Interviewer: The target is Protein MMF1, mitochondrial, from Saccharomycetales.

Target sequence: MFLRNSVLRTAPVLRRGITTLTPVSTKLAPPAAASYSQAMKANNFVYVSGQIPYTPDNKPVQGSISEKAEQVFQNVKNILAESNSSLDNIVKVNVFLADMKNFAEFNSVYAKHFHTHKPARSCVGVASLPLNVDLEMEVIAVEKN

Starting minibinder: GRAEEVLEAAVEKVGRMDIESLSPDDAGSNAYLLRNAIRSVREAGREAGLTPREVEERLADARPLLERLERVRRRQ

Predicted structure:
């Protein structure tokens, strides 16, 4: 026989925002592999997978670091739009560069996109990136009110 | 294929916008998206052996939107 549990305390009924994990997918950014999502939403936060300089039809961008960075920002913008978010809602950016000699050129594009709103940021050099790309950027944002 | 799916999604997104109210920067970003999607469909069509006419028919919905975006972008 089951005794009454410990609900003698009146627990708050605040269950909603904690129980739902929502994957995000858009055809306007490179497809995610089967093992991850383009982004996940939880508790009004949006966690965007690292974006690399590939087009939505999954082809590498050829050209300068600036052109590659612009495509990465486009991919992030489109994933955030699908997430009810935007660049203005980003709270943290992580940037991974295969060669820190590219930092100044990358940062020139970065500063343009974050001219007014300036999220927290880390930018680091790494030994290599998937598909031998030059840069990868991931973000954490909040949903729009 | 994937190229056509991307184009269809881009046309749907941009087609919902009040294009003439966009800032020049936002118009530029959306023009970039459509130009790349158009290029991808042209490339895929050539690889599949489509005639130029058949390819351009698939782009009919996208071209007017791109033209409107470019007009807004040029207001800079």
């Amino acid at each position: 026989m089951f005794l009454r549990n410990s609900v003698l305390r009146t627990a708050p009924v605040l269950r909603r925002g904690i129980t739902t994990l929502t994957p995000v997918s858009t055809k306007l950014a490179p497809p995610a592999a089967a093992s991850y999502s383009q982004a996940m939403k939880a508790n009004n936060f949006v966690y965007v997978s690292g974006q690399i300089p590939y087009t939505p039809d999954n082809k590498p961008v050829q050209g300068s670091i600036s052109e590659k960075a612009e495509q990465v920002f486009q991919n992030v913008k489109n994933i955030l739009a699908e997430s009810n978010s935007s660049l203005d809602n980003i709270v943290k950016v992580n940037v991974f560069l295969a060669d820190m000699k590219n930092f100044a050129e990358f940062n020139s594009v970065y500063a343009k996109h974050f001219h007014t709103h300036k999220p927290a940021r880390s930018c680091v050099g790494v030994a290599s990136l998937p598909l031998n790309v030059d840069l990868e950027m991931e973000v954490i944002a909040v949903e729009k009110n | 294929g994937r190229a056509e799916e991307v184009l269809e999604a881009a046309v749907e997104k941009v087609g919902r916008m009040d294009i003439e109210s966009l800032s020049p920067d936002d118009a530029g970003s959306n023009a970039y998206l459509l130009r790349n999607a158009i290029r991808s469909v042209r490339e895929a069509g050539r690889e599949a052996g489509l005639t130029p006419r058949e390819v351009e028919e698939r782009l009919a919905d996208a071209r007017p939107l791109l033209e409107r975006l470019e007009r807004v972008r040029r207001r800079q």

Designer: Every structure and outcome here is a prediction, and none rests on a binding measurement.

Interviewer: What does p.Glu43Asp do in the binder's second helix?

Designer: It is predicted to be tolerated, with no real change in rank. Glu43 only grazes the target's Lys59, and the shorter Asp has no stable contact, so little seems to be lost. Elsewhere, binder Glu5 gains a salt bridge to target Lys27. The starting design remains the current lead.

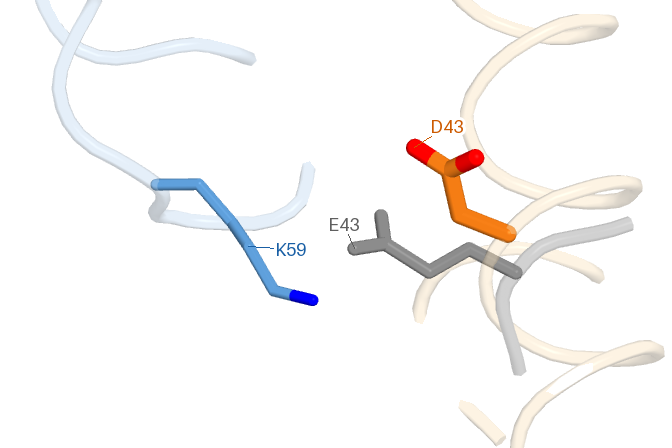
p.Glu43Asp beside target Lys59, with the old side chain gray, the new one orange and target residues blue. Throughout, dashed lines are the polar contacts of just the one model drawn; the text follows the consensus of the predictions, so the two can differ.

Interviewer: And p.Glu43Leu at the same position?

Designer: That ranks far worse, and no reliable bound structure emerges. The faint contact with target Lys59 hardly explains this. Since Asp is tolerated, an acidic or at least polar side chain may matter here.

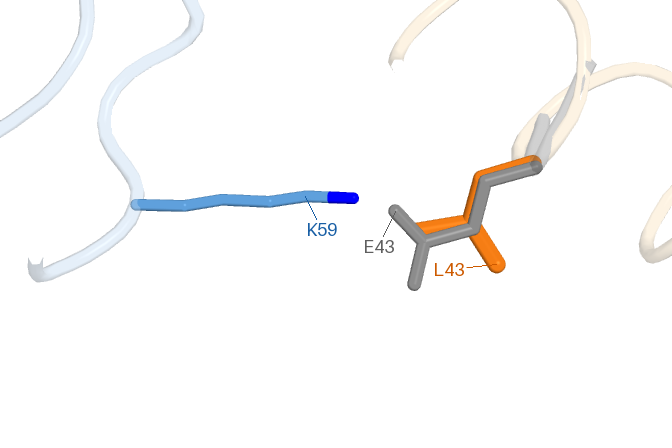
p.Glu43Leu overlaid on the earlier pose, with target Lys59.

Interviewer: What about p.Tyr32His, also in the second helix?

Designer: It is predicted to be severely damaging. Tyr32 hydrogen-bonds to the target's Gln71 and rests against its Gln74, whereas the His variant cannot be placed with confidence. A smaller, more polar ring may cover that helical surface poorly.

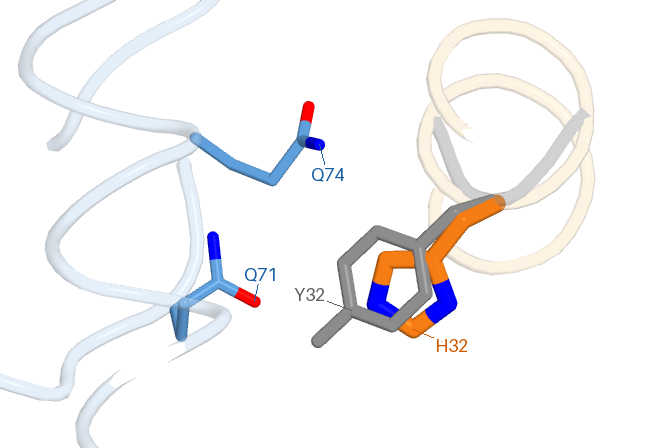
p.Tyr32His overlaid on the earlier pose, with target Gln71 and Gln74.

Interviewer: Next door, how does p.Leu33His fare?

Designer: Predicted affinity is much lower. Leu33 makes a hydrophobic contact with Leu28 in a target loop, and with His the binding arrangement becomes uncertain. The rigid ring may not fit the available space.

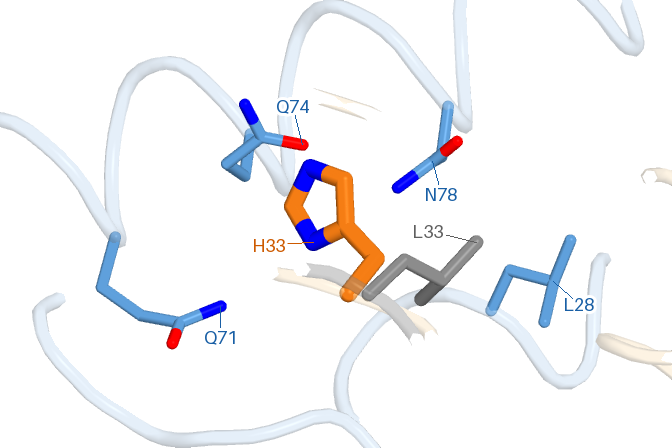
p.Leu33His overlaid on the earlier pose, with target Leu28, Gln71, Gln74 and Asn78.

Interviewer: In the first helix, what comes of p.Ala3Gly?

Designer: The rank is essentially unchanged. Both residues just brush the target's Asp57, suggesting the methyl group adds little. Binder Asn36 picks up a hydrogen bond to target Gln71, but the substitution is not kept.

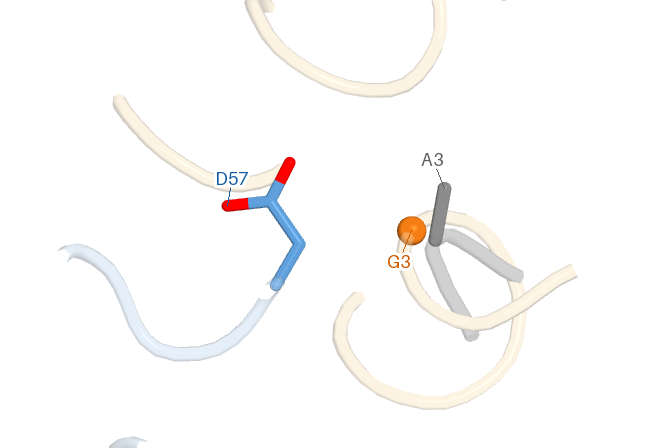
p.Ala3Gly beside target Asp57.

Interviewer: Further along that helix, p.Lys13Ser?

Designer: It ranks worse. Lys13 lies against the target's Leu28 and hydrogen-bonds to its Asn78, while Ser loses the bond and scarcely reaches Leu28. Those losses may matter in this design, even though binder Glu5 gains a salt bridge to target Lys27.

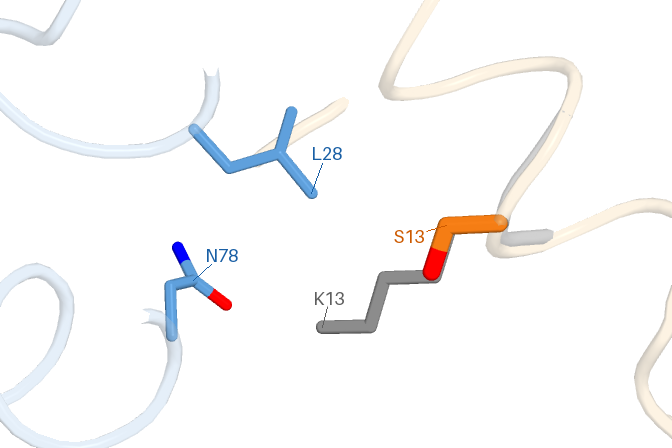
p.Lys13Ser with target Leu28 and Asn78.

Interviewer: What happens with p.Tyr32Asn?

Designer: This step ranks far worse and yields no dependable complex. Asn can form hydrogen bonds, but it probably lacks the reach and broad face that Tyr offers the target's Gln71 and Gln74.

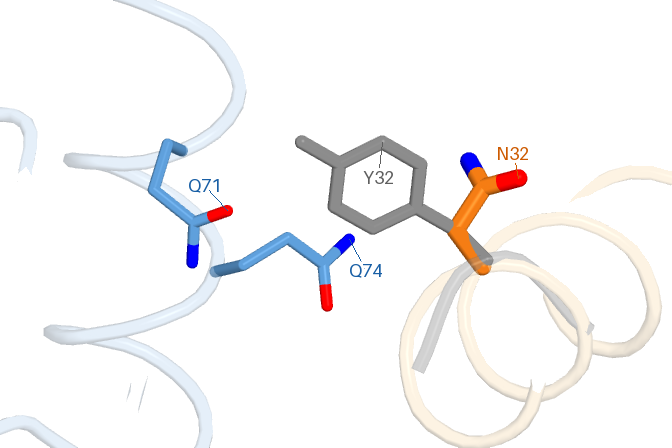
p.Tyr32Asn overlaid on the earlier pose, with target Gln71 and Gln74.

Interviewer: And p.Tyr32Phe?

Designer: Predicted affinity is higher, and this becomes the current lead. Without the hydroxyl, the hydrogen bond to target Gln71 goes, and the ring packs against both Gln71 and Gln74. Binder Ser29 also loses its bond to Gln74. I infer that covering these glutamines with a large ring matters more than hydrogen bonding from this position.

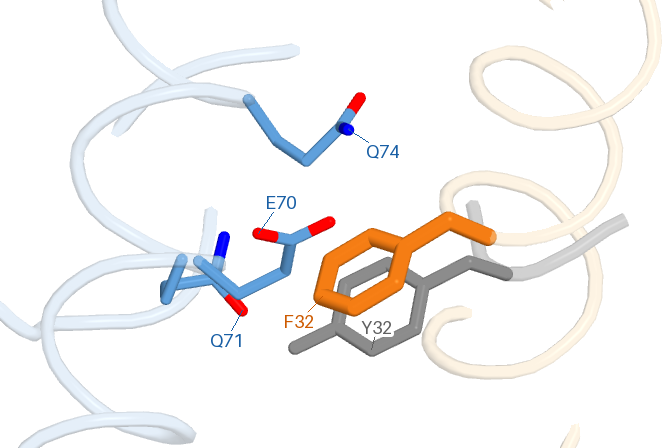
p.Tyr32Phe with target Glu70, Gln71 and Gln74.

Interviewer: With Phe32 in the binder, what does p.Ala10Ile do?

Designer: It is predicted to be very damaging. Ala10, in the first helix, makes only glancing contact with target Leu28, and the Ile variant has no trustworthy placement. A bulky, branched side chain may crowd that loop or disturb the binder's own helices.

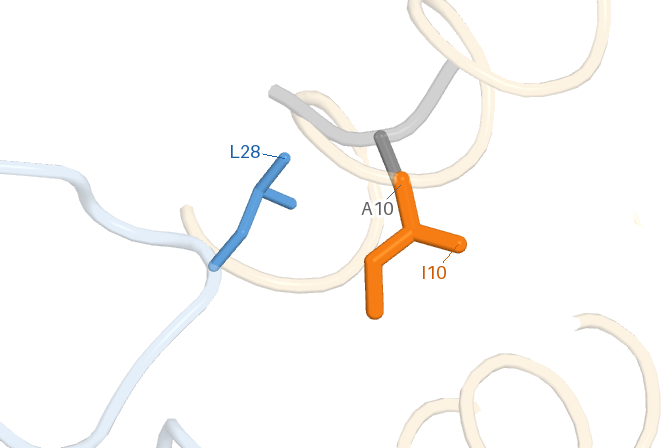
p.Ala10Ile beside target Leu28.

Interviewer: How does p.Leu33Asn compare with the current lead?

Designer: It ranks far better and takes over as the current lead. The packing against target Leu28 gives way to hydrogen bonds with target Gln74 and Asn78. A compact amide can both donate and accept, which plausibly suits those amide partners better than Leu or the bulkier His does.

The neighbors adjust too. Binder Ser29 trades its bond to target Lys77 for side-chain and backbone bonds with Gln74, and binder Lys13 gives up its packing on Leu28 and its bond to Asn78.

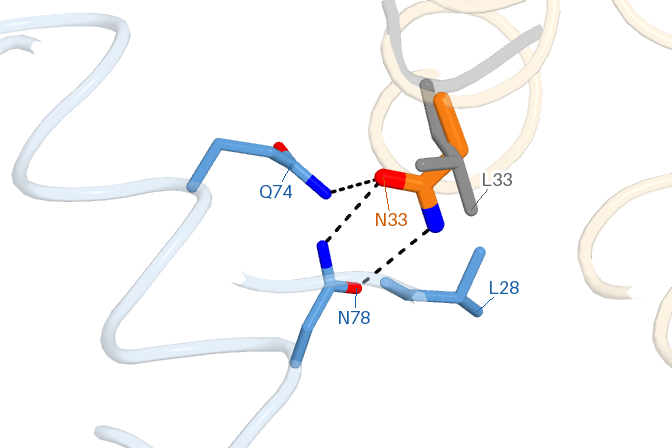
p.Leu33Asn with target Leu28, Gln74 and Asn78.

Interviewer: On the binder with Phe32 and Asn33, what about p.Phe32Leu?

Designer: Predicted affinity is far lower. In the current lead, Phe32 spans the target's Glu70, Gln71 and Gln74, but Leu keeps only Gln74. Hydrogen bonds from binder Ser29 to Gln74 and binder Asn36 to Gln71 also disappear. Hydrophobicity alone seems insufficient without the flat ring.

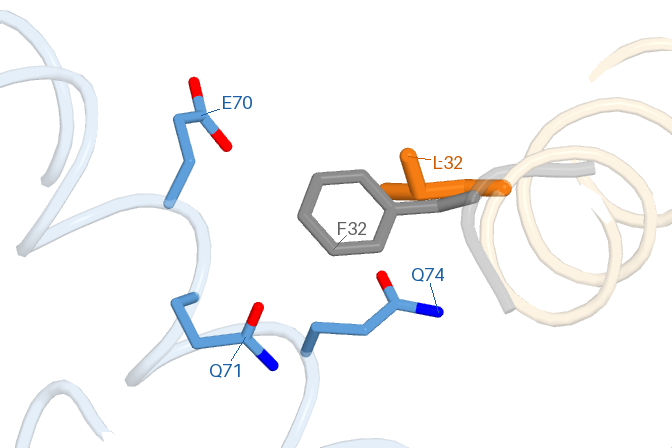
p.Phe32Leu with target Glu70, Gln71 and Gln74.

Interviewer: What is the effect of p.Lys13Met?

Designer: The variant ranks worse. Lys13 now only skims the target's Leu28, Asn78 and Ala81. Met settles against Leu28, yet that added packing brings no predicted benefit.

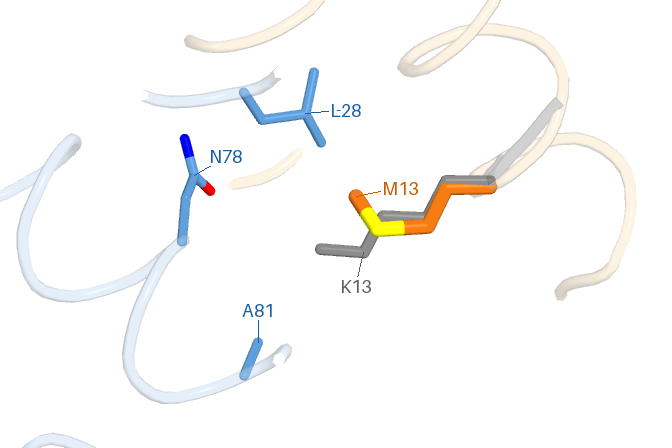
p.Lys13Met with target Leu28, Asn78 and Ala81.

Interviewer: And p.Lys13Arg?

Designer: Here too, predicted affinity is lower. Arg keeps the charge, packs against target Leu28 and hydrogen-bonds to target Asn78. It might compete with binder Asn33 for Asn78, but the contacts alone do not explain the drop.

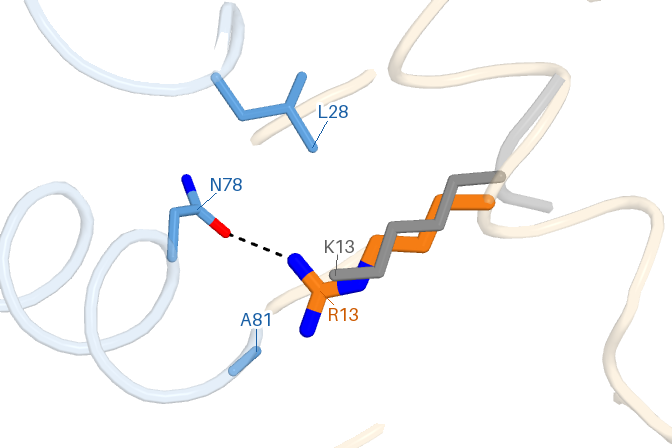
p.Lys13Arg with target Leu28, Asn78 and Ala81.

Interviewer: Earlier in the first helix, what follows from p.Val6Trp?

Designer: It ranks much worse. Val6 sits against the target's Pro56 and Asp57, and Trp extends that contact to Thr55. However, binder Arg2 loses its bond to the Pro56 backbone, binder Ala9 leaves target Lys27, and binder Asn33 loses its bond to target Gln74. Binder Lys13 regains its contacts with Leu28 and Asn78. The large indole appears to shift the whole fit.

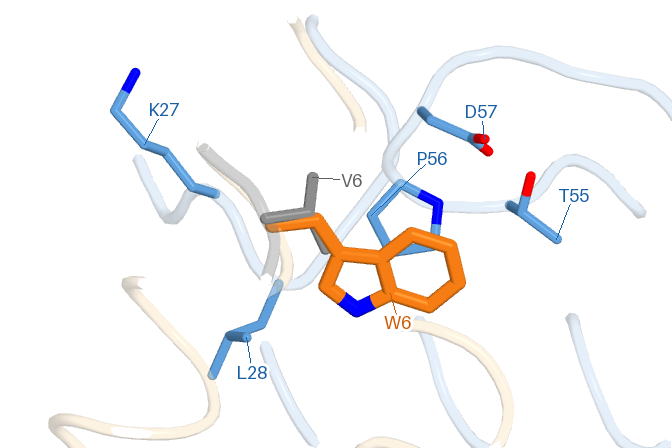
p.Val6Trp with target Lys27, Leu28, Thr55, Pro56 and Asp57.

Interviewer: What does p.Asn33His give?

Designer: It is predicted to be highly damaging, leaving no convincing bound arrangement. Asn33 links the target's Gln74 and Asn78. His can also hydrogen-bond, so its poor showing on both backgrounds points to size or geometry.

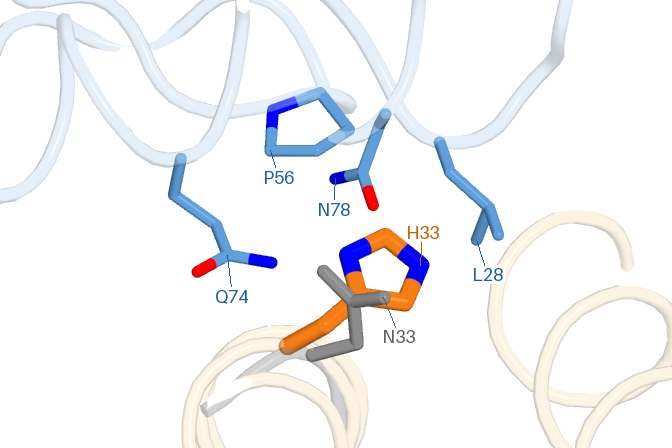
p.Asn33His overlaid on the earlier pose, with target Leu28, Pro56, Gln74 and Asn78.

Interviewer: And p.Lys13Glu?

Designer: The charge reversal is predicted to be tolerated, ranking about level, so the current lead stays. Glu makes no lasting contact where Lys lightly touches the target's Leu28, Asn78 and Ala81. With binder Asn33 present, this position apparently need not engage the target.

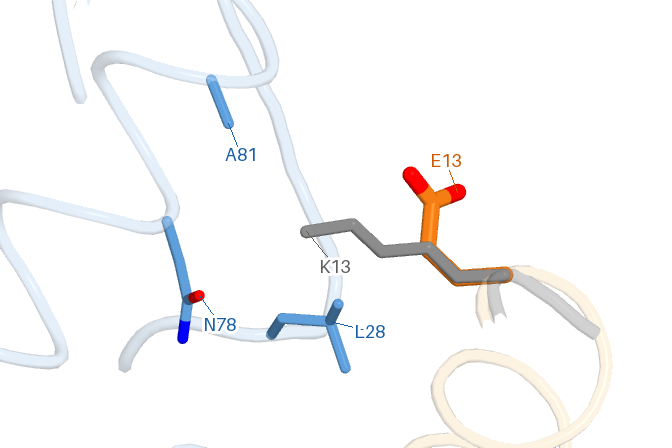
p.Lys13Glu with target Leu28, Asn78 and Ala81.

Interviewer: Which design is best overall?

Designer: The one carrying p.Tyr32Phe/p.Leu33Asn. It ranks far better than the start, and its interface is predicted with confidence.

Final sequence: GRAEEVLEAAVEKVGRMDIESLSPDDAGSNAFNLRNAIRSVREAGREAGLTPREVEERLADARPLLERLERVRRRQ

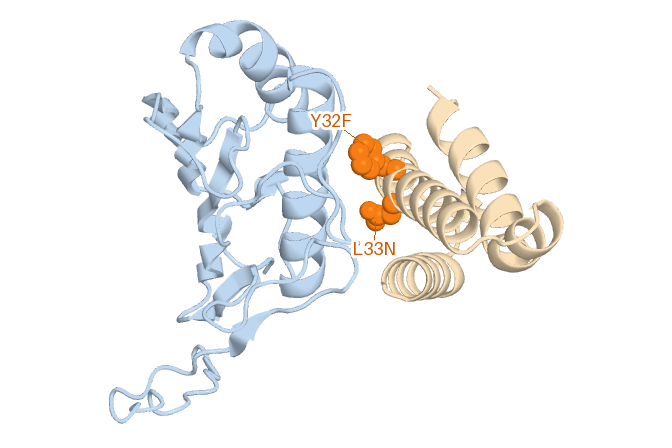
The final complex, with the target pale blue, the binder pale orange and the side chains changed from the start as orange spheres.

Interviewer: What does this target want from a binder?

Designer: The predictions favor a large nonpolar ring at binder position 32, covering the target's Glu70, Gln71 and Gln74, beside a compact amide at 33 that bonds to Gln74 and Asn78. Small polar neighbors support this pair: binder Ser29 bonds to Gln74, Asn36 to Gln71 and Ser40 to Asp57, although none is tested by substitution.

The binder's first helix meets the target's loops. Its Arg2 contacts Pro31, Asp57 and the Pro56 backbone, its modestly sized Val6 rests on Pro56 and Asp57, and its Ala9 lies against Lys27 and Leu28.

The predictions favor keeping binder position 43 acidic and 13 as Lys or Glu. They argue against His, Asn or Leu at 32, His at 33, and extra bulk at 6 or 10. Added contacts, as with Trp6, Met13 or Arg13, can still come with lower predicted affinity.